# Antibody variants against Aedes aegypti odorant-binding protein 10

The target was odorant-binding protein 10 from the mosquito Aedes aegypti. The site was a mostly helical surface that mixed hydrophobic and charged side chains, and the binder was an antibody Fv.

Target sequence: ADDLSKIPEIKGYELHCIEASGITESSAKKLRNGDDIASPDQSIKCYVQCFFSKLRLMNEKGVVQKDKVLSLLGKLMEEDKAKKLAEKCDLRRTNPCDTAYAMYDCYRQNKAKLL

Starting design: VH: EVQLVESGGGLVQPGGSLRLSCAASGFKIRIFIVNWVRQAPGKGLEWVGEIGPKGEPPTTHYAESVKGRFTISRDDSKNSLYLQMNSLKTEDTAVYYCARRIFYAPDSADSDLVFGPWGQGTTVTVSS VL: DIVMTQTPLSLSVTPGQPASISCKSSQSLVNIIGVNELNWVLQKPGQSPQRLIYEASNRASGVPDRFSGSGSGTDFTLKISRVEAEDVGVYYCMQEYSLTTFGQGTKLEIK

All structures and outcomes came from computing and comparing modelled interfaces, not from measurement. Numbering runs sequentially along each chain rather than following an antibody scheme. Each round was compared with the working design, the best so far, and substitutions were carried forward only where stated.

## CDR-H3 and the surrounding loops

Round 1 combined heavy-chain F103->A and P106->Y. F103 had rested against target G12, Y13, H16 and K54, and P106 against target E60. The double mutant was predicted to bind far less avidly than the working design. A103 kept no steady contact, while Y106 met target S53 and hydrogen-bonded to R56. Losing the large side chain at 103 was a plausible cause, though neither change was tested alone.

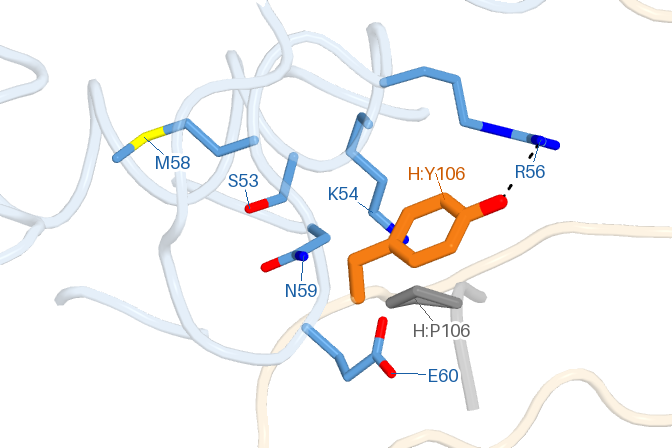
Heavy-chain P106->Y near target S53, R56 and E60, with the old side chain gray, the new one orange and target residues blue. Dashes in these pictures mark polar contacts in a single prediction; a bond that most other predictions lack is treated as absent in the text.

Round 2 paired heavy-chain A105->Q with light-chain E37->H. A105 had grazed target K54, and E37 had sat near the like-charged target E9. The predicted effect on binding was a wash. Q105 hydrogen-bonded to target K54 and H37 only brushed target E9, so adding a hydrogen bond and removing a like charge brought no evident net benefit.

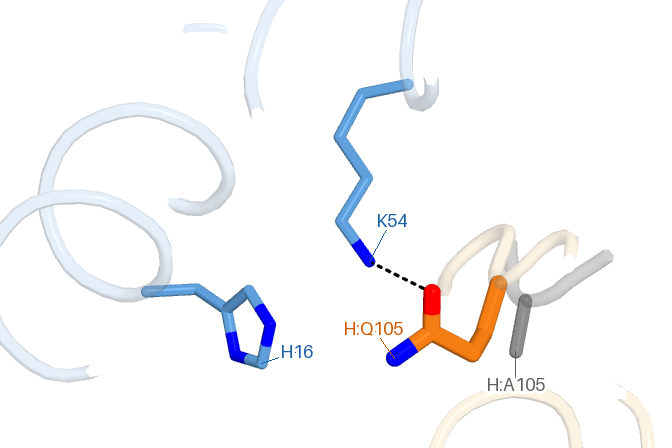
Heavy-chain A105->Q beside target H16 and K54.

Round 3 introduced heavy-chain K54->R and F103->M with light-chain I32->L. The lysine had skimmed target K11 and L15, F103 had covered the patch around target Y13, and I32 had touched target I7, L72 and K75. Carrying these, the modelled binder probably bound worse than the working design. R54 formed a salt bridge with target E25, M103 kept the ring's partners, and L32 added target D2, L4 and L76. These contacts did not explain a decline.

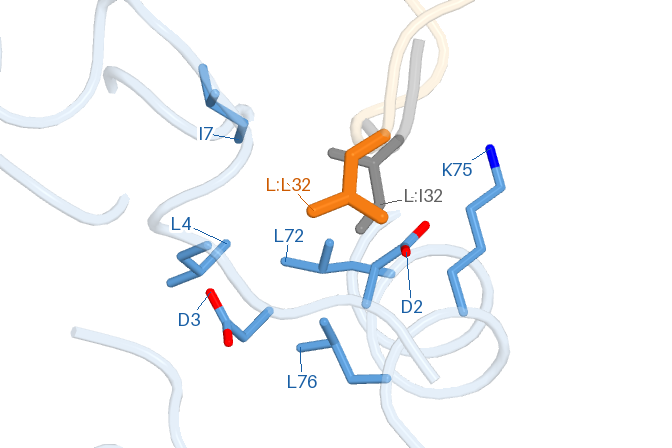
Light-chain I32->L among target L4, I7, L72 and K75.

Round 4 made heavy-chain I31->Q and K54->W. I31 had leaned on target L15, which the lysine grazed along with K11. This mutant was expected to bind far less avidly than the working design. It could not be placed reliably on the target, so its contacts offered no explanation.

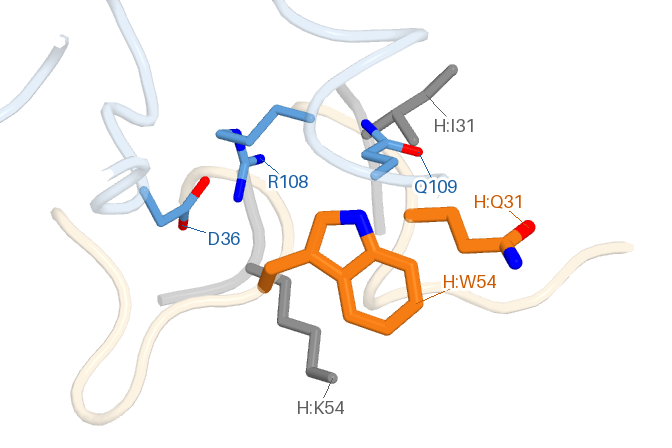
Heavy-chain K54->W and I31->Q with target D36, R108 and Q109, the earlier binder superimposed on the variant's pose.

Round 5 tested heavy-chain V34->M alone, at a CDR-H1 position with no consistent target contact. The prediction was a probable impairment. M34 did not engage the target either. Contacts shifted elsewhere, with light-chain I32 trading target I7 for L4, so any effect was presumably indirect.

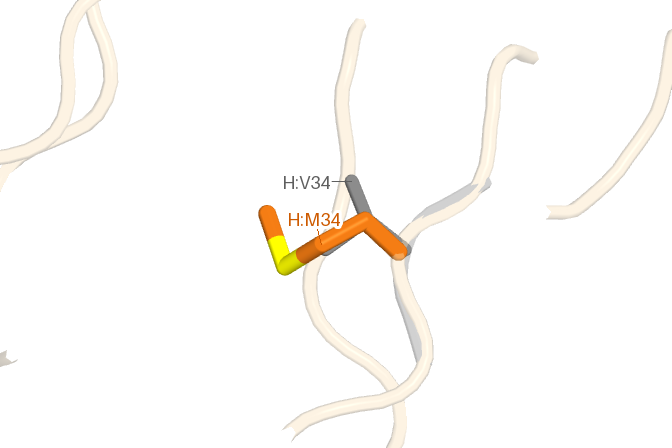
Heavy-chain V34->M, with no target residue near enough to draw.

Round 6 combined heavy-chain R30->K and Y104->D. R30 had lightly touched target L15 and E19, while Y104 had lain against target K54 and R56, with a backbone hydrogen bond to the former. With both substitutions, the binder was predicted to bind far worse. K30 paired with target E19, and D104 paired with target R56 and hydrogen-bonded to Y13. The new salt bridges may have been a poor exchange for the tyrosine's packing and backbone bond.

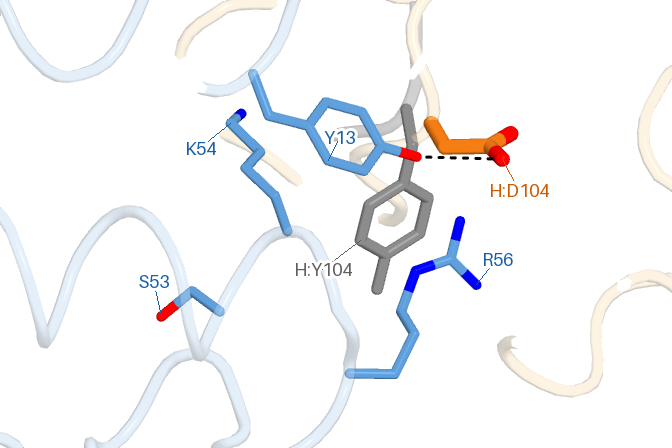
Heavy-chain Y104->D beside target Y13, K54 and R56.

Round 7 joined heavy-chain F103->L, on the target's Y13 patch, to light-chain V35->I, where valine had just reached target R56. The mutant was expected to bind much as the working design did. L103 touched target E9, G12 and Y13 but not H16 or K54, and I35 settled against target R56. An aromatic ring at 103 appeared dispensable, at least in this pairing.

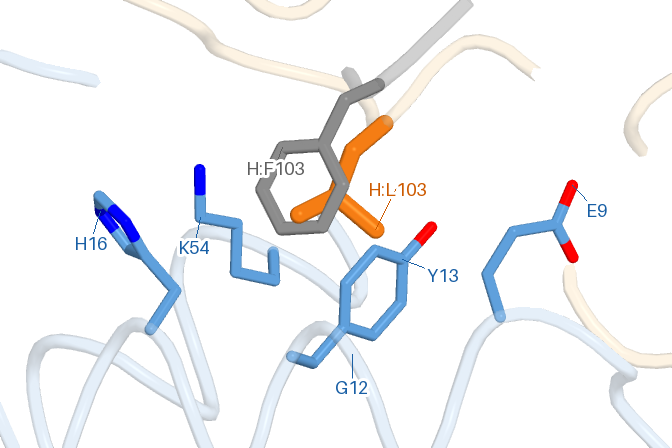
Heavy-chain F103->L near target E9, G12, Y13 and H16.

## CDR-L1 and the surface around target I7 and K75

Round 8 made heavy-chain F103->M with light-chain N31->D and I32->L. F103 had covered the Y13 patch, N31 had made a backbone hydrogen bond to target K75, and I32 had contacted target I7, L72 and K75. The computed result was roughly a wash. M103 and D31 preserved the old contacts, and L32 added target D2 and L4 and a backbone bond to K75. A wider footprint evidently did not guarantee a gain.

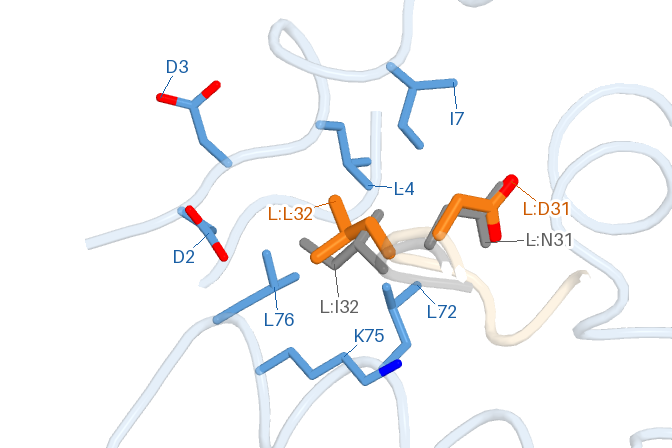
Light-chain I32->L and N31->D near target L4, I7, L72 and K75.

Round 9 introduced light-chain I33->F and E55->Q. I33 had rested on target L55, and E55 had formed a salt bridge with target R56. Carrying the pair, the modelled binder bound far worse than the working design. No dependable binding arrangement emerged, leaving crowding by the ring and loss of the charge pair as conjectures.

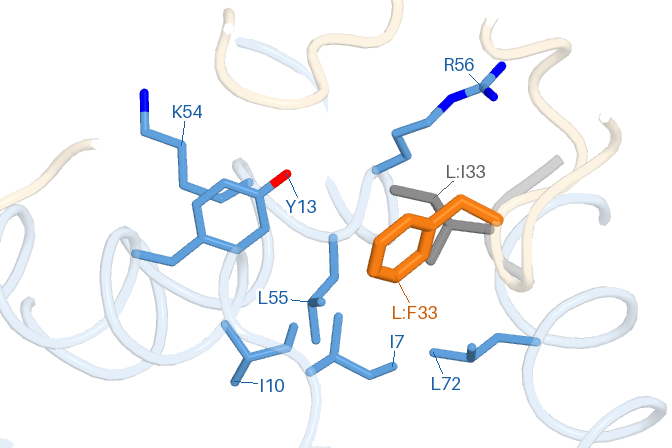
Light-chain I33->F with target I7, Y13, L55 and L72.

Round 10 tested light-chain G34->D, where glycine had made only glancing contact with target K75. The mutant was predicted to bind more avidly, and it became the working design. D34 formed a salt bridge with target K75 and a hydrogen bond with S71. This lone substitution could take the credit, probably because its carboxylate reached polar partners that glycine could not.

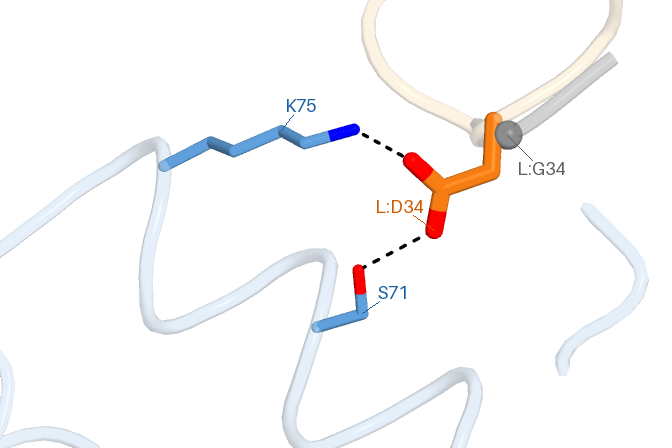
Light-chain G34->D beside target S71 and K75.

Round 11 applied heavy-chain F103->M and light-chain I32->L. In this background, F103 had touched target G12, Y13 and H16, and I32 target D3, I7, L72 and K75. The prediction was a slight improvement, and both were carried forward. M103 also reached target K54, while L32 exchanged target D3 for D2 and L4. A better fit may have helped, but rounds 3 and 8 suggested that it depended on the accompanying residues.

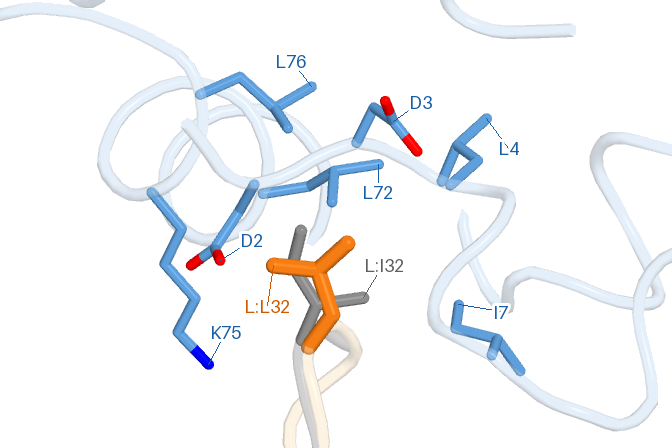
Light-chain I32->L among target D2, L4, I7 and K75.

Round 12 combined heavy-chain M103->F with light-chain V35->I. M103 had spanned target G12, Y13, H16 and K54, and V35 had brushed target R56. With these, the binder was expected to bind worse than the working design. F103 lost target K54, while I35 pressed against target R56. Methionine seemed the better fit here, although the isoleucine could have contributed.

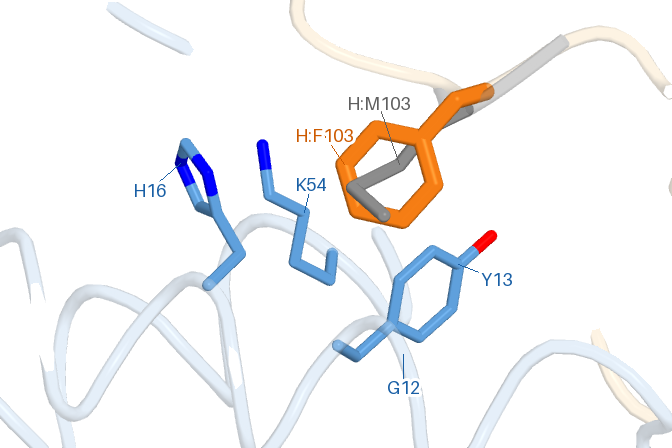
Heavy-chain M103->F near target G12, Y13, H16 and K54.

Round 13 made heavy-chain K54->R with light-chain I33->L and E37->K. The lysine had paired with target E25, I33 had touched target I7, L55 and R56, and E37 had faced target E9. The triple mutant was predicted to bind more avidly and became the working design. R54 kept its salt bridge and added target L15, L33 traded target R56 for L72, and K37 formed a salt bridge with target E9. Turning repulsion into attraction was a plausible reason, but no substitution was isolated.

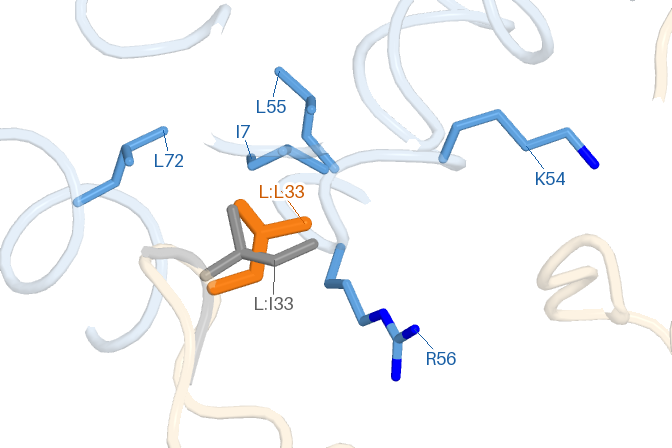
Light-chain I33->L among target I7, L55, R56 and L72.

## The heavy-chain loops and light-chain contacts

Round 14 introduced heavy-chain A105->S, V114->A and F115->K in CDR-H3. A105 had grazed target K54, and the others had no lasting target contact. The modelled effect was a wash. The new residues were just as peripheral, which probably explained the tolerance.

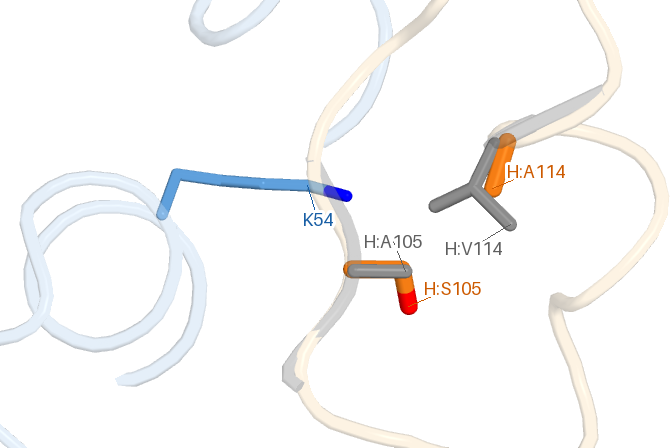
Heavy-chain A105->S and V114->A with target K54.

Round 15 combined heavy-chain P53->R and P106->H with light-chain L33->E. P53 had lain against target K11 and G12, P106 against E60, and L33 against I7, L55 and L72. Carrying all three, the binder was predicted to bind far worse. R53 hydrogen-bonded to the backbone of target P8, and H106 to target E60. E33 bonded with target Y13 and R56 but lost L55 and L72 and approached the like-charged E9. An acid in this hydrophobic spot may have been costly, as may losing two rigid prolines.

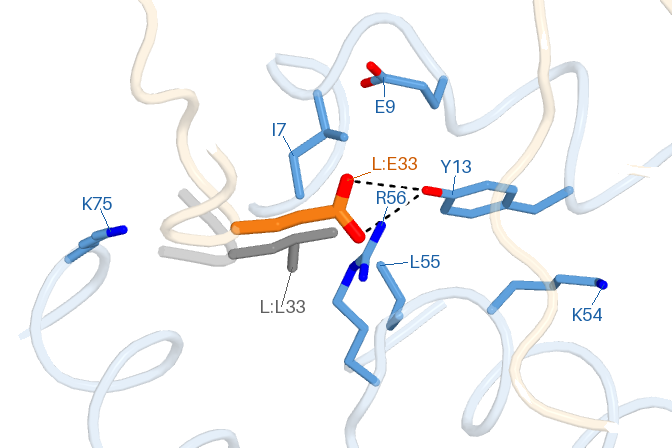
Light-chain L33->E near target I7, E9, Y13 and R56.

Round 16 tested light-chain D34->W, replacing the partner of target S71 and K75. The mutant was expected to bind slightly less avidly than the working design. W34 lay against both residues and hydrogen-bonded to the S71 backbone, but the salt bridge was gone, as was the backbone bond between light-chain L32 and target K75. Packing apparently recovered only part of the loss.

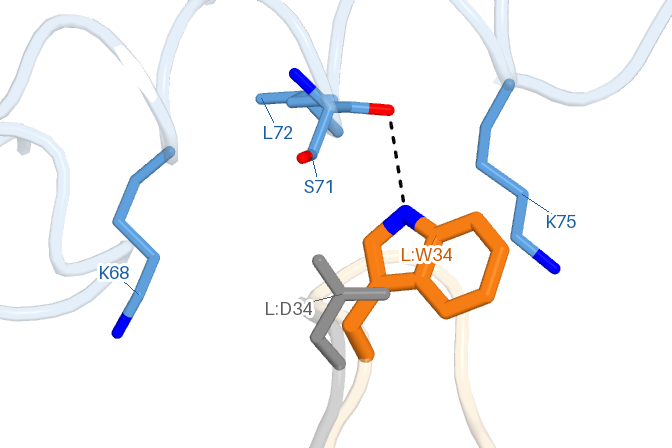
Light-chain D34->W beside target K68, S71 and K75.

Round 17 paired heavy-chain R30->Y and I102->T. R30 had formed a salt bridge with target E19, and I102 had no stable target partner. The prediction was little net change. Y30 skimmed target L15 and E19, and T102 skimmed target E9. Heavy-chain K28 took over the bridge to E19, which may have cushioned the loss.

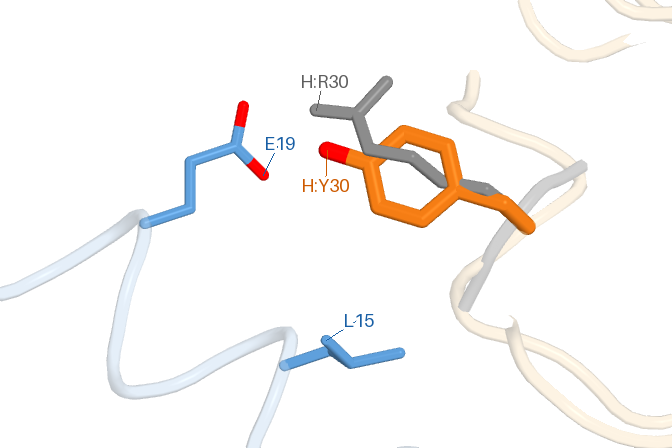
Heavy-chain R30->Y near target L15 and E19.

Round 18 made heavy-chain M103->T with light-chain L33->I and D34->W. M103 had covered the Y13 patch, L33 had touched target I7, L55 and L72, and D34 had bonded to target S71 and K75. With these, the modelled binder bound far worse. T103 scarcely reached target Y13, I33 lost target L72, and W34 behaved as in round 16. Since D34->W alone had cost little, the short side chain at 103 was a likely contributor, echoing round 1.

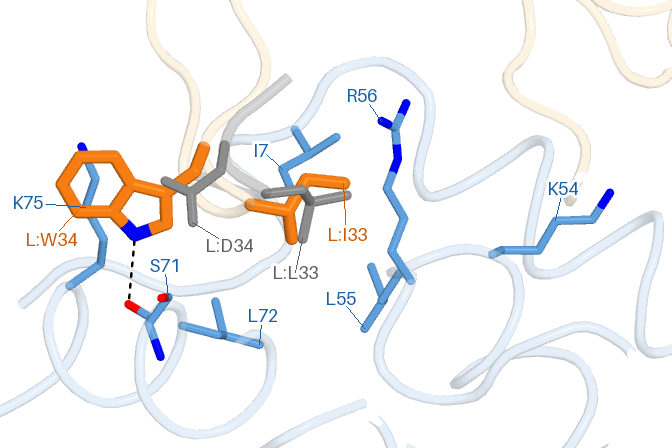
Light-chain L33->I and D34->W with target I7, L55, S71 and K75.

Round 19 combined heavy-chain R30->Y with light-chain L33->I and E55->Q. R30 and E55 had paired with target E19 and R56 respectively, and L33 had sat among target I7, L55 and L72. The mutant was predicted to bind slightly less avidly. Y30 leaned on target L15, I33 contacted target L55 and R56, and Q55 disengaged. The mild decline suggested that neither E55->Q nor L33->I alone explained the large drops in rounds 9 and 18.

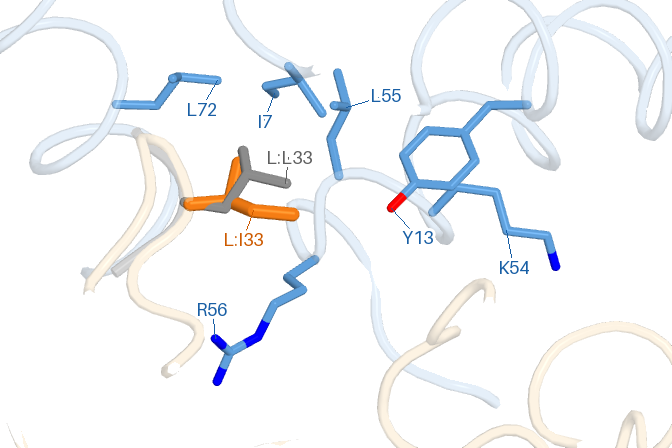
Light-chain L33->I near target I7, L55, R56 and L72.

## The whole interface

The best design was that of round 13, with a confidently modelled interface and far better predicted binding than the start. It carried heavy-chain K54->R and F103->M, and light-chain I32->L, I33->L, G34->D and E37->K.

Final design: VH: EVQLVESGGGLVQPGGSLRLSCAASGFKIRIFIVNWVRQAPGKGLEWVGEIGPRGEPPTTHYAESVKGRFTISRDDSKNSLYLQMNSLKTEDTAVYYCARRIMYAPDSADSDLVFGPWGQGTTVTVSS VL: DIVMTQTPLSLSVTPGQPASISCKSSQSLVNLLDVNKLNWVLQKPGQSPQRLIYEASNRASGVPDRFSGSGSGTDFTLKISRVEAEDVGVYYCMQEYSLTTFGQGTKLEIK

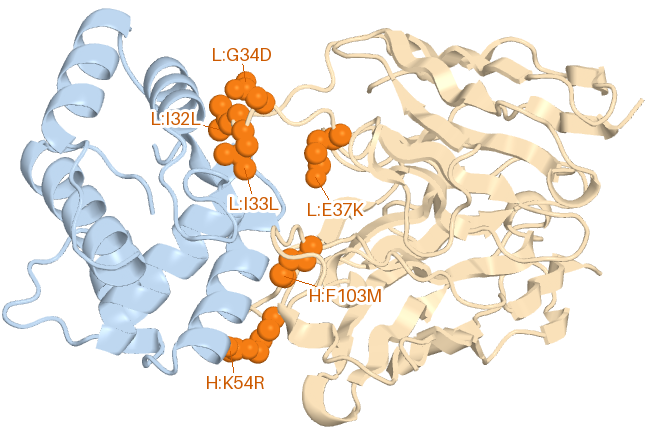
The final complex, with the target pale blue, the binder pale orange and side chains differing from the start as orange spheres.

The predictions favored hydrophobic packing in two areas. Heavy-chain 103 needed a sizeable nonpolar side chain, preferably methionine in the later designs, over target G12, Y13 and H16, with heavy-chain Y104 alongside against target K54 and R56. Leucines at light-chain 32 and 33 suited the surface formed by target I7, L55 and L72.

Around that packing, the predictions favored complementary charges. The clearest case was an aspartate at light-chain 34 facing target K75 and S71. With support only from combined substitutions, they also favored light-chain K37 opposite target E9, light-chain E55 opposite target R56, and a basic residue at heavy-chain 54 opposite target E25.

They disfavored combinations that shrank heavy-chain 103, put an acid at heavy-chain 104, placed an acid or aromatic ring at light-chain 33, or joined a polar heavy-chain 31 to a tryptophan at heavy-chain 54. New polar bonds did not rescue predicted binding when the central packing was lost.